# Side-chain replacements in a minibinder for a yeast protein

The target was a ribosomal protein/NADH dehydrogenase domain-containing protein from Saccharomycetales, or possibly one domain of it.

Target sequence: MSQMFPKLPTGRFTRQFARLNNIANFPNSAVRVPATVNRLELVLKQNVQQGHMGLHQFKKWNLPTIQFHNPELCIVVKRVKVESKDEALKVPASLVINYTDGTSKTFDCKNKRSEDIMTQFIDLTGAEKVPDSEIPVWGRK

Starting binder sequence: DIEFLLRAIKIHVNFNFDFENEKDKKIANARIKKIRKIKDKKEKEKKLYKLERFIIKLIRRYRREREQ

Backbone model:
């Protein structure tokens, strides 16, 4: 297995950094969000049932890369605990985008794949791709 | 660049590691912030190693608590 991370103190810390390249460059997620976007909010359940898997995957895989390239973007993740199936069916899987002019848009992510959620995020925010030359890659020779 | 690396570590800590309490998360983030300000490369690397040990201790503690 080739080393994928920069030289740091050896041992267990190096293994945790083995996954840092996905944080910098998960597919389609290295984007610069315009300053017109003030805040990003996700609402989802603790479990992925009833159509929340796509948004959960978006939060797990796409969102870290988005945050990496937009360090000042305020991102809030609201997790809703549910005690029954009736409550679970009522919880939205939502992506909420708040703009600096005080308006907002909400995208319903239920039963959407994370790739589709990422596409819609780009459309709603006007986010632009970060050039490959500006994306760090760790652990290569 | 070590600054990009520290940013990635902060995001890993905040998005990929589920802290069981806010105190642990605040400690981890405070250590990252302090490391970012260190100018001496050897001292910065020493503190990164200590941060790794702190995170590993949290992982081991959380696993023990979940297996009860």
């Amino acid at each position: 297995m080739s080393q994928m991370f920069p030289k740091l103190p050896t041992g267990r810390f190096t293994r945790q950094f083995a996954r840092l390249n996905n944080i910098a460059n998960f597919p389609n997620s290295a984007v610069r969000v315009p300053a017109t976007v003030n805040r990003l909010e996700l609402v989802l359940k603790q479990n992925v049932q009833q159509g929340h898997m796509g948004l959960h995957q978006f939060k797990k895989w796409n969102l870290p890369t988005i945050q990496f390239h937009n360090p000042e973007l305020c991102i809030v993740v609201k997790r809703v605990k549910v005690e029954s199936k009736d409550e679970a069916l009522k919880v939205p899987a939502s992506l909420v985008i708040n703009y600096t002019d005080g308006t907002s848009k909400t995208f319903d992510c239920k039963n959407k794949r994370s790739e589709d959620i990422m596409t819609q995020f780009i459309d709603l925010t006007g986010a632009e791709k970060v050039p490959d030359s500006e994306i760090p890659v760790w652990g290569r020779k | 660049d070590i600054e990009f690396l520290l940013r990635a570590i902060k995001i890993h800590v905040n998005f990929n590691f589920d802290f069981e309490n806010e105190k642990d998360k605040k400690i981890a983030n405070a250590r990252i912030k302090k490391i970012r300000k260190i100018k001496d490369k050897k001292e910065k690397e020493k503190k990164l190693y200590k941060l790794e040990r702190f995170i590993i201790k949290l992982i081991r503690r959380y696993r023990r608590e979940r297996e009860q």

All structures and binding effects described here were predicted by computation, not measured at the bench.

Variant 1. With the starting design as the baseline, binder Glu52 to Tyr changed a third-helix residue that lay against target Phe13. Predicted binding was stronger, and this became the baseline. The binder shifted, setting Tyr52 against target Leu20 and Ile23, while its Phe4 gained contacts and its Ala8 lost some. An aromatic ring probably suited that hydrophobic patch better than a carboxylate.

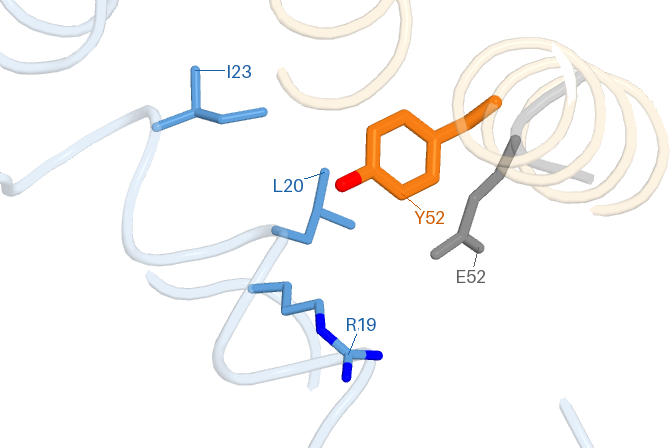
Glu52 to Tyr near target Arg19, Leu20 and Ile23, with the old binder laid onto the new pose, the old side chain gray, the new one orange and target residues blue. The close-ups each come from a single predicted structure, whose polar contacts are dashed; only those that persist from model to model count as bonds in the text.

Variant 2. Binder Leu5 to Val was paired with Glu43 to Val. Leu5, in the first helix, touched target Leu20 and Trp138; Glu43, in the third, had no lasting contact. The pair came out behind in the prediction and was dropped. No reliable binding arrangement emerged. Valine may have been too short at position 5, though neither replacement was tested alone.

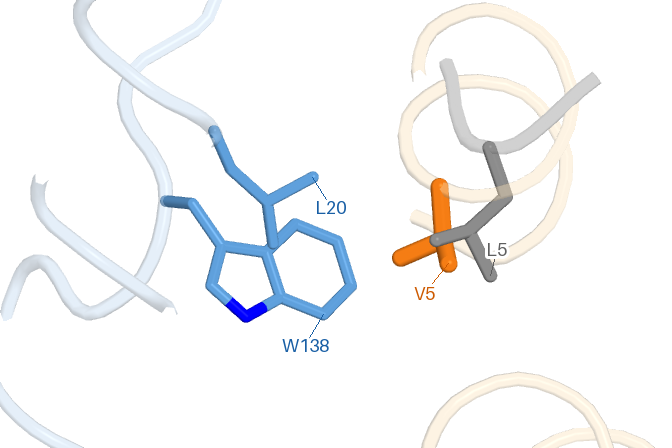
Leu5 to Val, with target Leu20 and Trp138.

Variant 3. The binder's third helix received Lys42 to Ser, Glu45 to Val, Tyr49 to Asp and Arg60 to Met. Tyr49 had hydrogen-bonded to target Gln16 and leaned on Phe17 and Trp138. Binder Glu45 grazed that tryptophan, Arg60 sat near target Arg19, and Lys42 had no steady partner. Predicted binding weakened, so the baseline stayed. The complex could not be modelled with confidence; putting a small acid in place of a ring among aromatic neighbours was the likeliest of the possible causes.

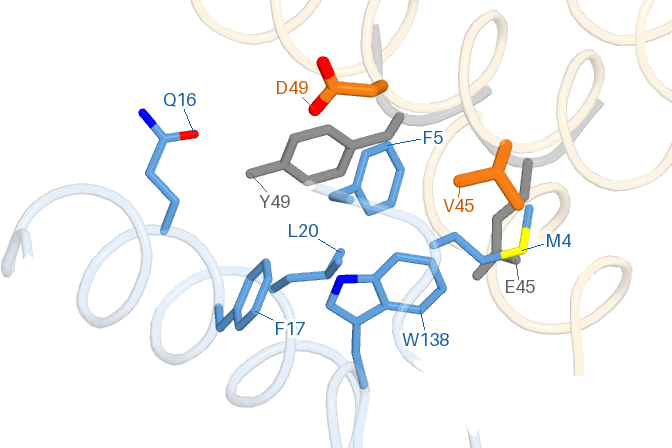
Tyr49 to Asp and Glu45 to Val, laid onto the earlier pose, with target residues including Gln16, Phe17 and Trp138.

Variant 4. Binder Glu43 to Asp and Lys46 to Gln altered third-helix positions that made no steady contact with the target. The prediction was essentially unchanged, and neither was kept. The new side chains also stayed clear of the target, which presumably explained the indifference.

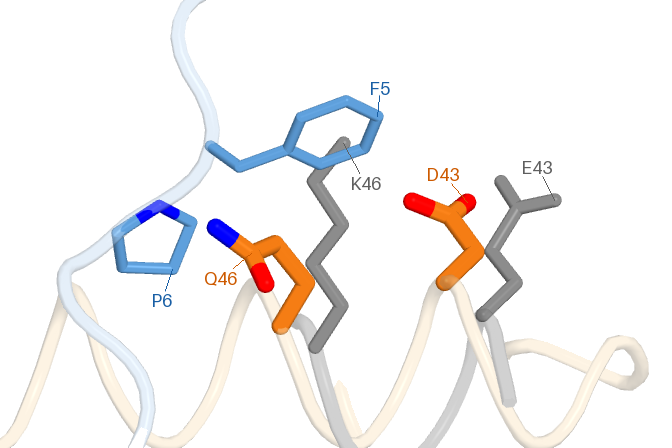
Lys46 to Gln and Glu43 to Asp, with target Phe5 and Pro6.

Variant 5. In the binder's first helix, Arg7 to Trp came with Ala8 to Val. Arg7 had rested on target Phe68 and hydrogen-bonded to its backbone, while Ala8 brushed target Leu20 and Ile23. This variant fell far behind in the prediction and was discarded. It found no dependable position on the target. Losing the arginine's hydrogen bond, crowding position 8, or both could have been responsible.

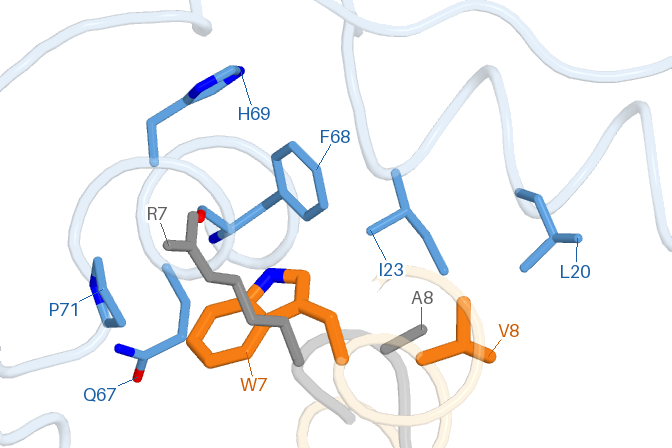
Arg7 to Trp and Ala8 to Val, with target residues including Leu20, Ile23, Phe68 and Pro71.

Variant 6. Binder Glu45 to Gln and Tyr52 to Lys changed a residue at the edge of target Trp138 and the ring covering target Leu20 and Ile23. Predicted binding was much weaker, and the baseline stood. The binder's placement became uncertain. Lysine probably made a poor cover for the hydrophobic patch, particularly with the target's positive Arg19 nearby, but its effect was not isolated.

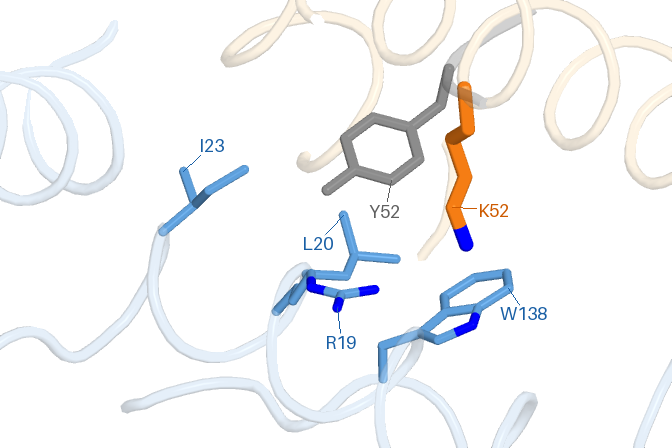
Tyr52 to Lys, laid onto the earlier pose, with target Arg19, Leu20, Ile23 and Trp138.

Variant 7. Two binder loop positions changed, Asp1 to Ser and Asn21 to Tyr. Asp1 had skimmed target Trp138, and Asn21 had no regular contact. The variant came out ahead in the prediction, and both replacements entered the baseline. Neither new residue engaged the target. The binder moved, bringing its Tyr49 against target Gln16 and taking its Phe4 off target Leu20, Ala24 and Val137. These contacts gave no clear explanation for the gain.

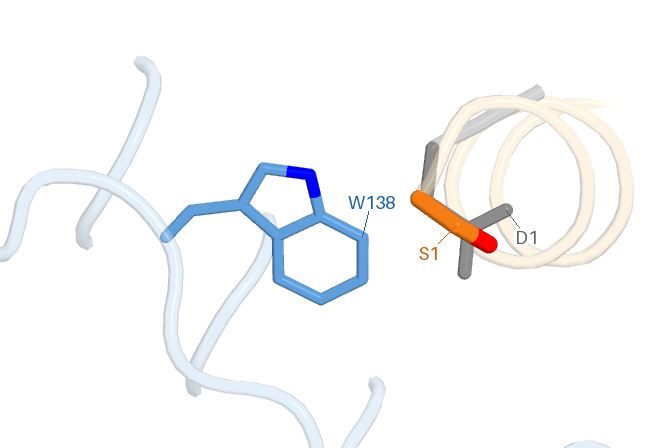
Asp1 to Ser, with target Trp138.

Variant 8. Binder Lys42 to Asp reversed a charge in the third helix, at a site without steady target contact. Predicted binding stayed about level, and the baseline was retained. Asp42 found no partner either, and a new backbone hydrogen bond between binder Tyr49 and target Gln16 brought no evident benefit.

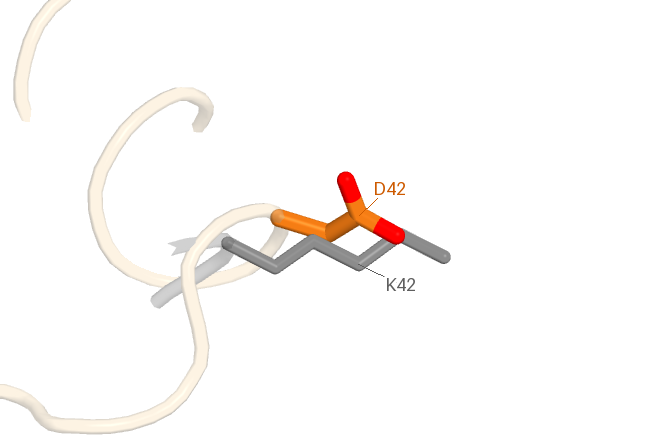
Lys42 to Asp, with no target residue close enough to be drawn.

Variant 9. Binder Arg7 to Ile was combined with Gln68 to Arg at the C-terminus. Arg7 now touched target Pro71 as well as Phe68, whose backbone it still bonded; binder Gln68 only grazed target Asn47. The prediction put this variant far behind, and it was set aside. In a shifted complex, Ile7 kept the Phe68 contact but lost both the hydrogen bond and Pro71. Binder Arg68 had no steady partner, and Phe19 met target Arg79. The losses at position 7 seemed the more likely cause.

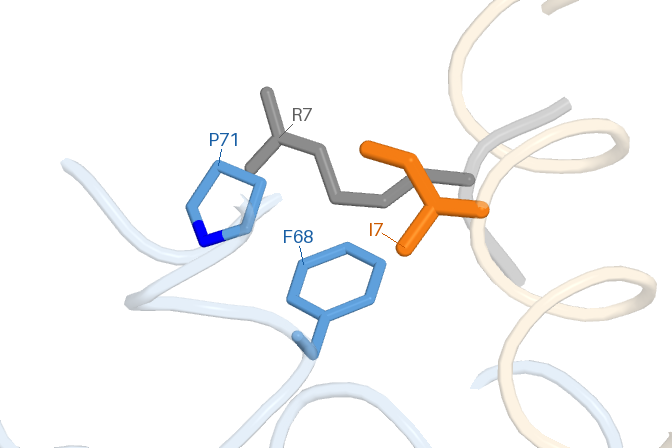
Arg7 to Ile, with target Phe68 and Pro71.

Variant 10. The binder took Phe4 to Glu, Arg36 to Gly, Arg53 to Lys and Glu67 to Asn. Phe4 had nestled among target Phe68, Pro136 and Trp138, Arg53 brushed target Gln16, and the other two had no lasting contacts. Predicted binding was weaker, so none was adopted. Glu4 still reached target Phe68 and Pro136 but not Trp138, and binder Leu5 and Ala8 changed partners as the binder moved. A charge in that hydrophobic site was probably costly, though glycine might also have loosened the second helix.

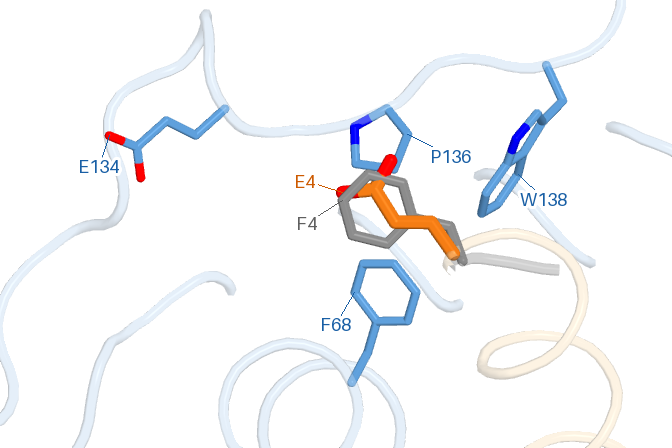
Phe4 to Glu, with target Phe68, Glu134, Pro136 and Trp138.

Variant 11. Binder Phe15 to Ala and Arg63 to Asp replaced a first-helix ring lying across target Leu63, Pro64, Gln67 and Ile75, and a third-helix positive charge near target Lys60. The variant roughly tied with the baseline in the prediction and was not kept. Ala15 made only glancing contacts, whereas Asp63 met target His56 and Lys60. The binder shifted, its His12 reaching target Pro64 and its Glu20 and Arg66 reaching target Gln46. These gains and the relief of charge repulsion may have offset the missing ring.

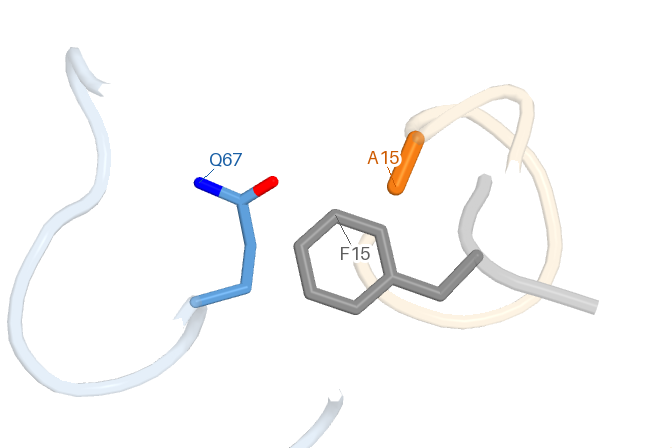
Phe15 to Ala, with the old binder laid onto the new pose and target Gln67 drawn.

Variant 12. Binder Leu5 to Ile accompanied Arg53 to His. Leu5 had contacted target Leu20, and Arg53 lay at the fringe of target Gln16. The pair finished behind in the prediction and was rejected. His53 hydrogen-bonded to that glutamine and binder Tyr52 to the backbone of target Leu20, but Ile5 left Leu20 and merely grazed target Trp138. As with valine earlier, a side chain branched near the backbone may have fitted position 5 poorly.

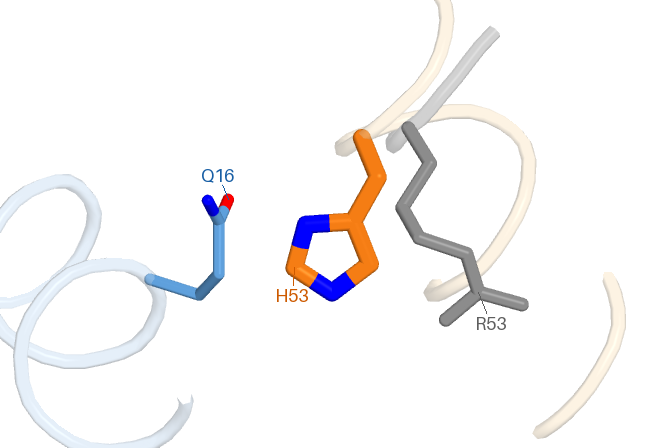
Arg53 to His, with target Gln16.

Variant 13. Binder Asn16 to Glu and Ile56 to Glu added acids to the first and third helices. Asn16 had no steady contact, while Ile56 lay against target Arg19. Predicted binding strengthened, making this the new baseline. Glu56 formed a salt bridge with Arg19, a plausible source of the gain, since Glu16 had no partner. Binder Leu5 and Ala8 also settled against target Trp138, and Ala8 against Phe68, although binder Tyr49 lost its packing with target Gln16.

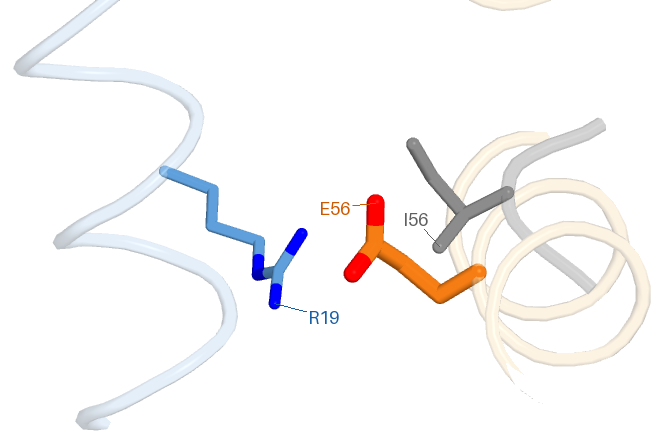
Ile56 to Glu, with target Arg19.

Variant 14. Binder Arg7 to Val, made alone, replaced the side chain that bonded to the backbone of target Phe68 and touched both Phe68 and Pro71. It came out behind in the prediction, and arginine stayed. Val7 retained only the nonpolar contact with Phe68, and a new salt bridge from binder Glu16 to target Arg19 did not compensate. Position 7 apparently needed the arginine's reach, its hydrogen bond, or both.

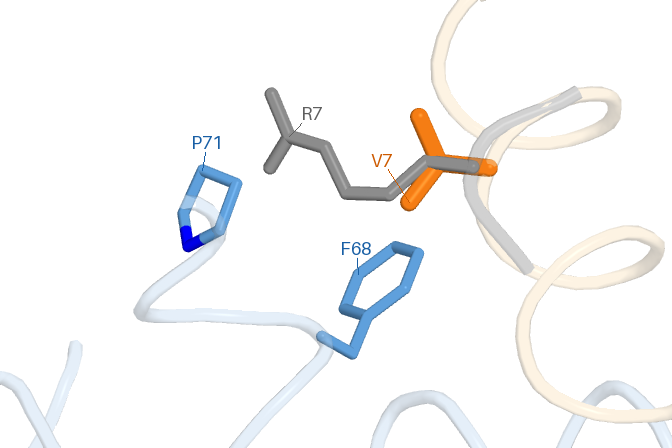
Arg7 to Val, with target Phe68 and Pro71.

Variant 15. Binder Arg7 to Lys was joined by Tyr49 to Phe. Arg7 held its contacts with target Phe68 and Pro71, and Tyr49 lay among target Met4, Phe5 and Phe17. Predicted binding was far weaker, and neither replacement was carried forward. Lys7 preserved the backbone hydrogen bond but missed Pro71. Phe49 kept target Phe17 but traded Met4 and Phe5 for Trp138, and binder Asp18 lost a salt bridge to target Lys59. The arginine's broad tip, the tyrosine's hydroxyl, or both may have mattered.

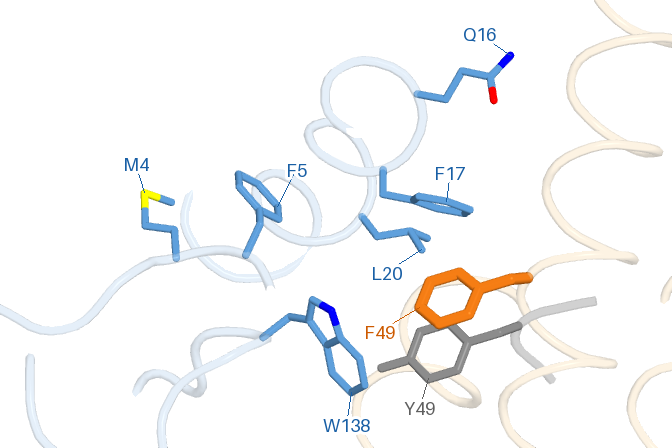
Tyr49 to Phe, with target residues including Met4, Phe5, Phe17 and Trp138.

Variant 16. Binder Phe4 to Met and Ala8 to Trp changed neighbouring turns of the first helix. Both old residues touched target Phe68 and Trp138, and Phe4 also met Pro136. The variant trailed by a wide margin in the prediction and was dropped. No convincing complex was obtained. Tryptophan probably could not fit where a methyl group had sat, though methionine's share was unknown.

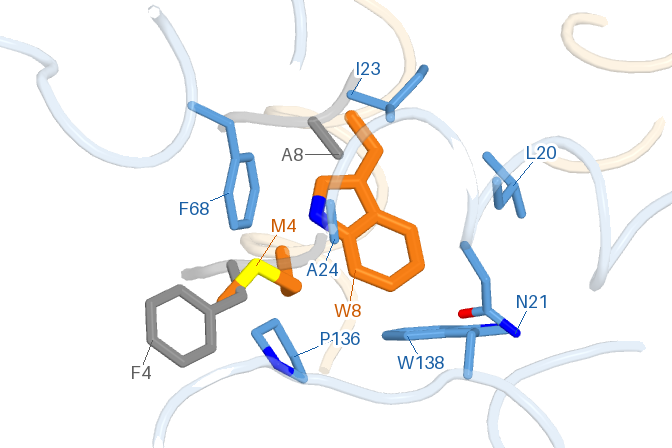
Ala8 to Trp and Phe4 to Met, with target residues including Leu20, Phe68, Pro136 and Trp138.

Variant 17. Binder Glu16 to Arg, Arg36 to Ala, Lys42 to Asp and Lys46 to Glu involved helical positions with no steady target contacts. Together they came out ahead in the prediction, and all joined the baseline. Arg16 sat near the like charge of target Lys60, and the others remained out of contact. Binder Ala8 gained target Ile23 and Tyr49 gained target Leu20, while binder Phe4 lost target Trp138. The contacts did not readily explain the gain; a lower net positive charge may have helped against this basic target.

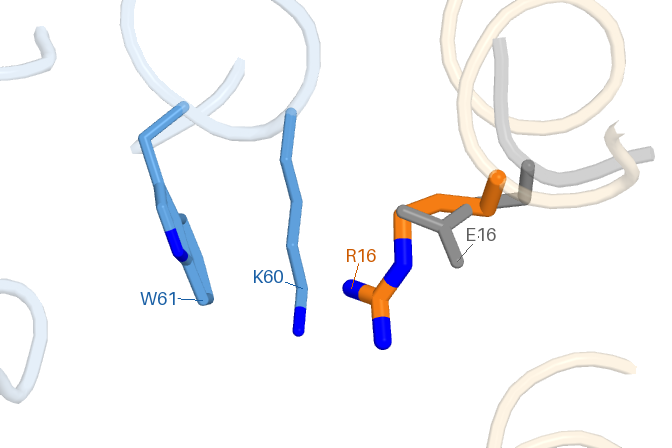
Glu16 to Arg, with target Lys60 and Trp61.

Variant 18. Binder Phe4 to Leu replaced the ring lying against target Phe68 and Pro136. Predicted binding scarcely changed, and phenylalanine was retained. Leu4 made the same contacts, suggesting that a sizeable hydrophobic side chain sufficed without being aromatic.

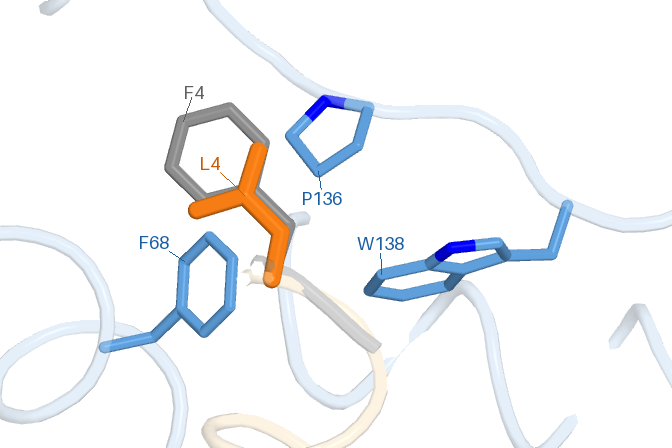
Phe4 to Leu, with target Phe68, Pro136 and Trp138.

The best design was variant 17, which had a confidently modelled interface and much stronger predicted binding than the start. It carried Asp1 to Ser, Asn16 to Arg, Asn21 to Tyr, Arg36 to Ala, Lys42 to Asp, Lys46 to Glu, Glu52 to Tyr and Ile56 to Glu.

Final binder sequence: SIEFLLRAIKIHVNFRFDFEYEKDKKIANARIKKIAKIKDKDEKEEKLYKLYRFIEKLIRRYRREREQ

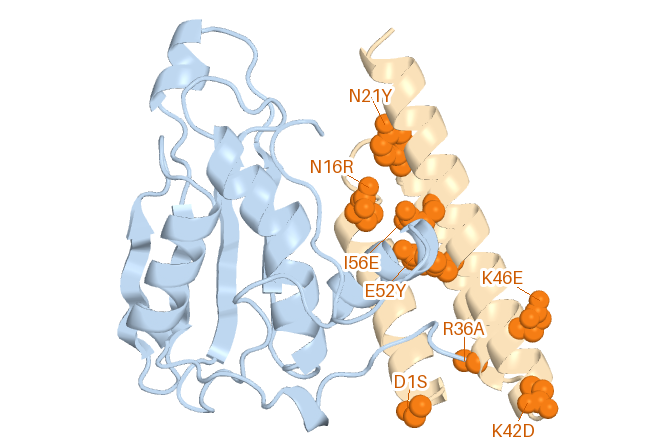
The whole final complex, with the target pale blue, the binder pale orange and side chains that differ from the start as orange spheres.

The predictions favored covering the target's hydrophobic surface around Phe17, Leu20, Ile23, Phe68 and Trp138 with the binder's first and third helices. In the first helix, that meant phenylalanine or leucine at 4, leucine at 5, a small alanine at 8, and arginine at 7 to bond to the backbone of target Phe68 and reach Pro71. Binder Ile11 and Phe15 extended the interface over target Pro64 and Gln67, though Phe15 could be lost without net cost alongside Arg63 to Asp. In the third helix, tyrosines were favored at 49 and 52, with the clearest evidence at 52.

Acidic residues appeared to suit the target's basic rim. Binder Asp18 paired with target Lys59 and Arg79, and Glu56 bridged to target Arg19 when introduced, although that bridge was not among the final design's steady contacts.

The predictions argued against replacing binder Arg7. Less certainly, because those replacements came in groups, they disfavored charges at binder positions 4 and 49, lysine at 52, valine or isoleucine at 5, and anything larger than alanine at 8.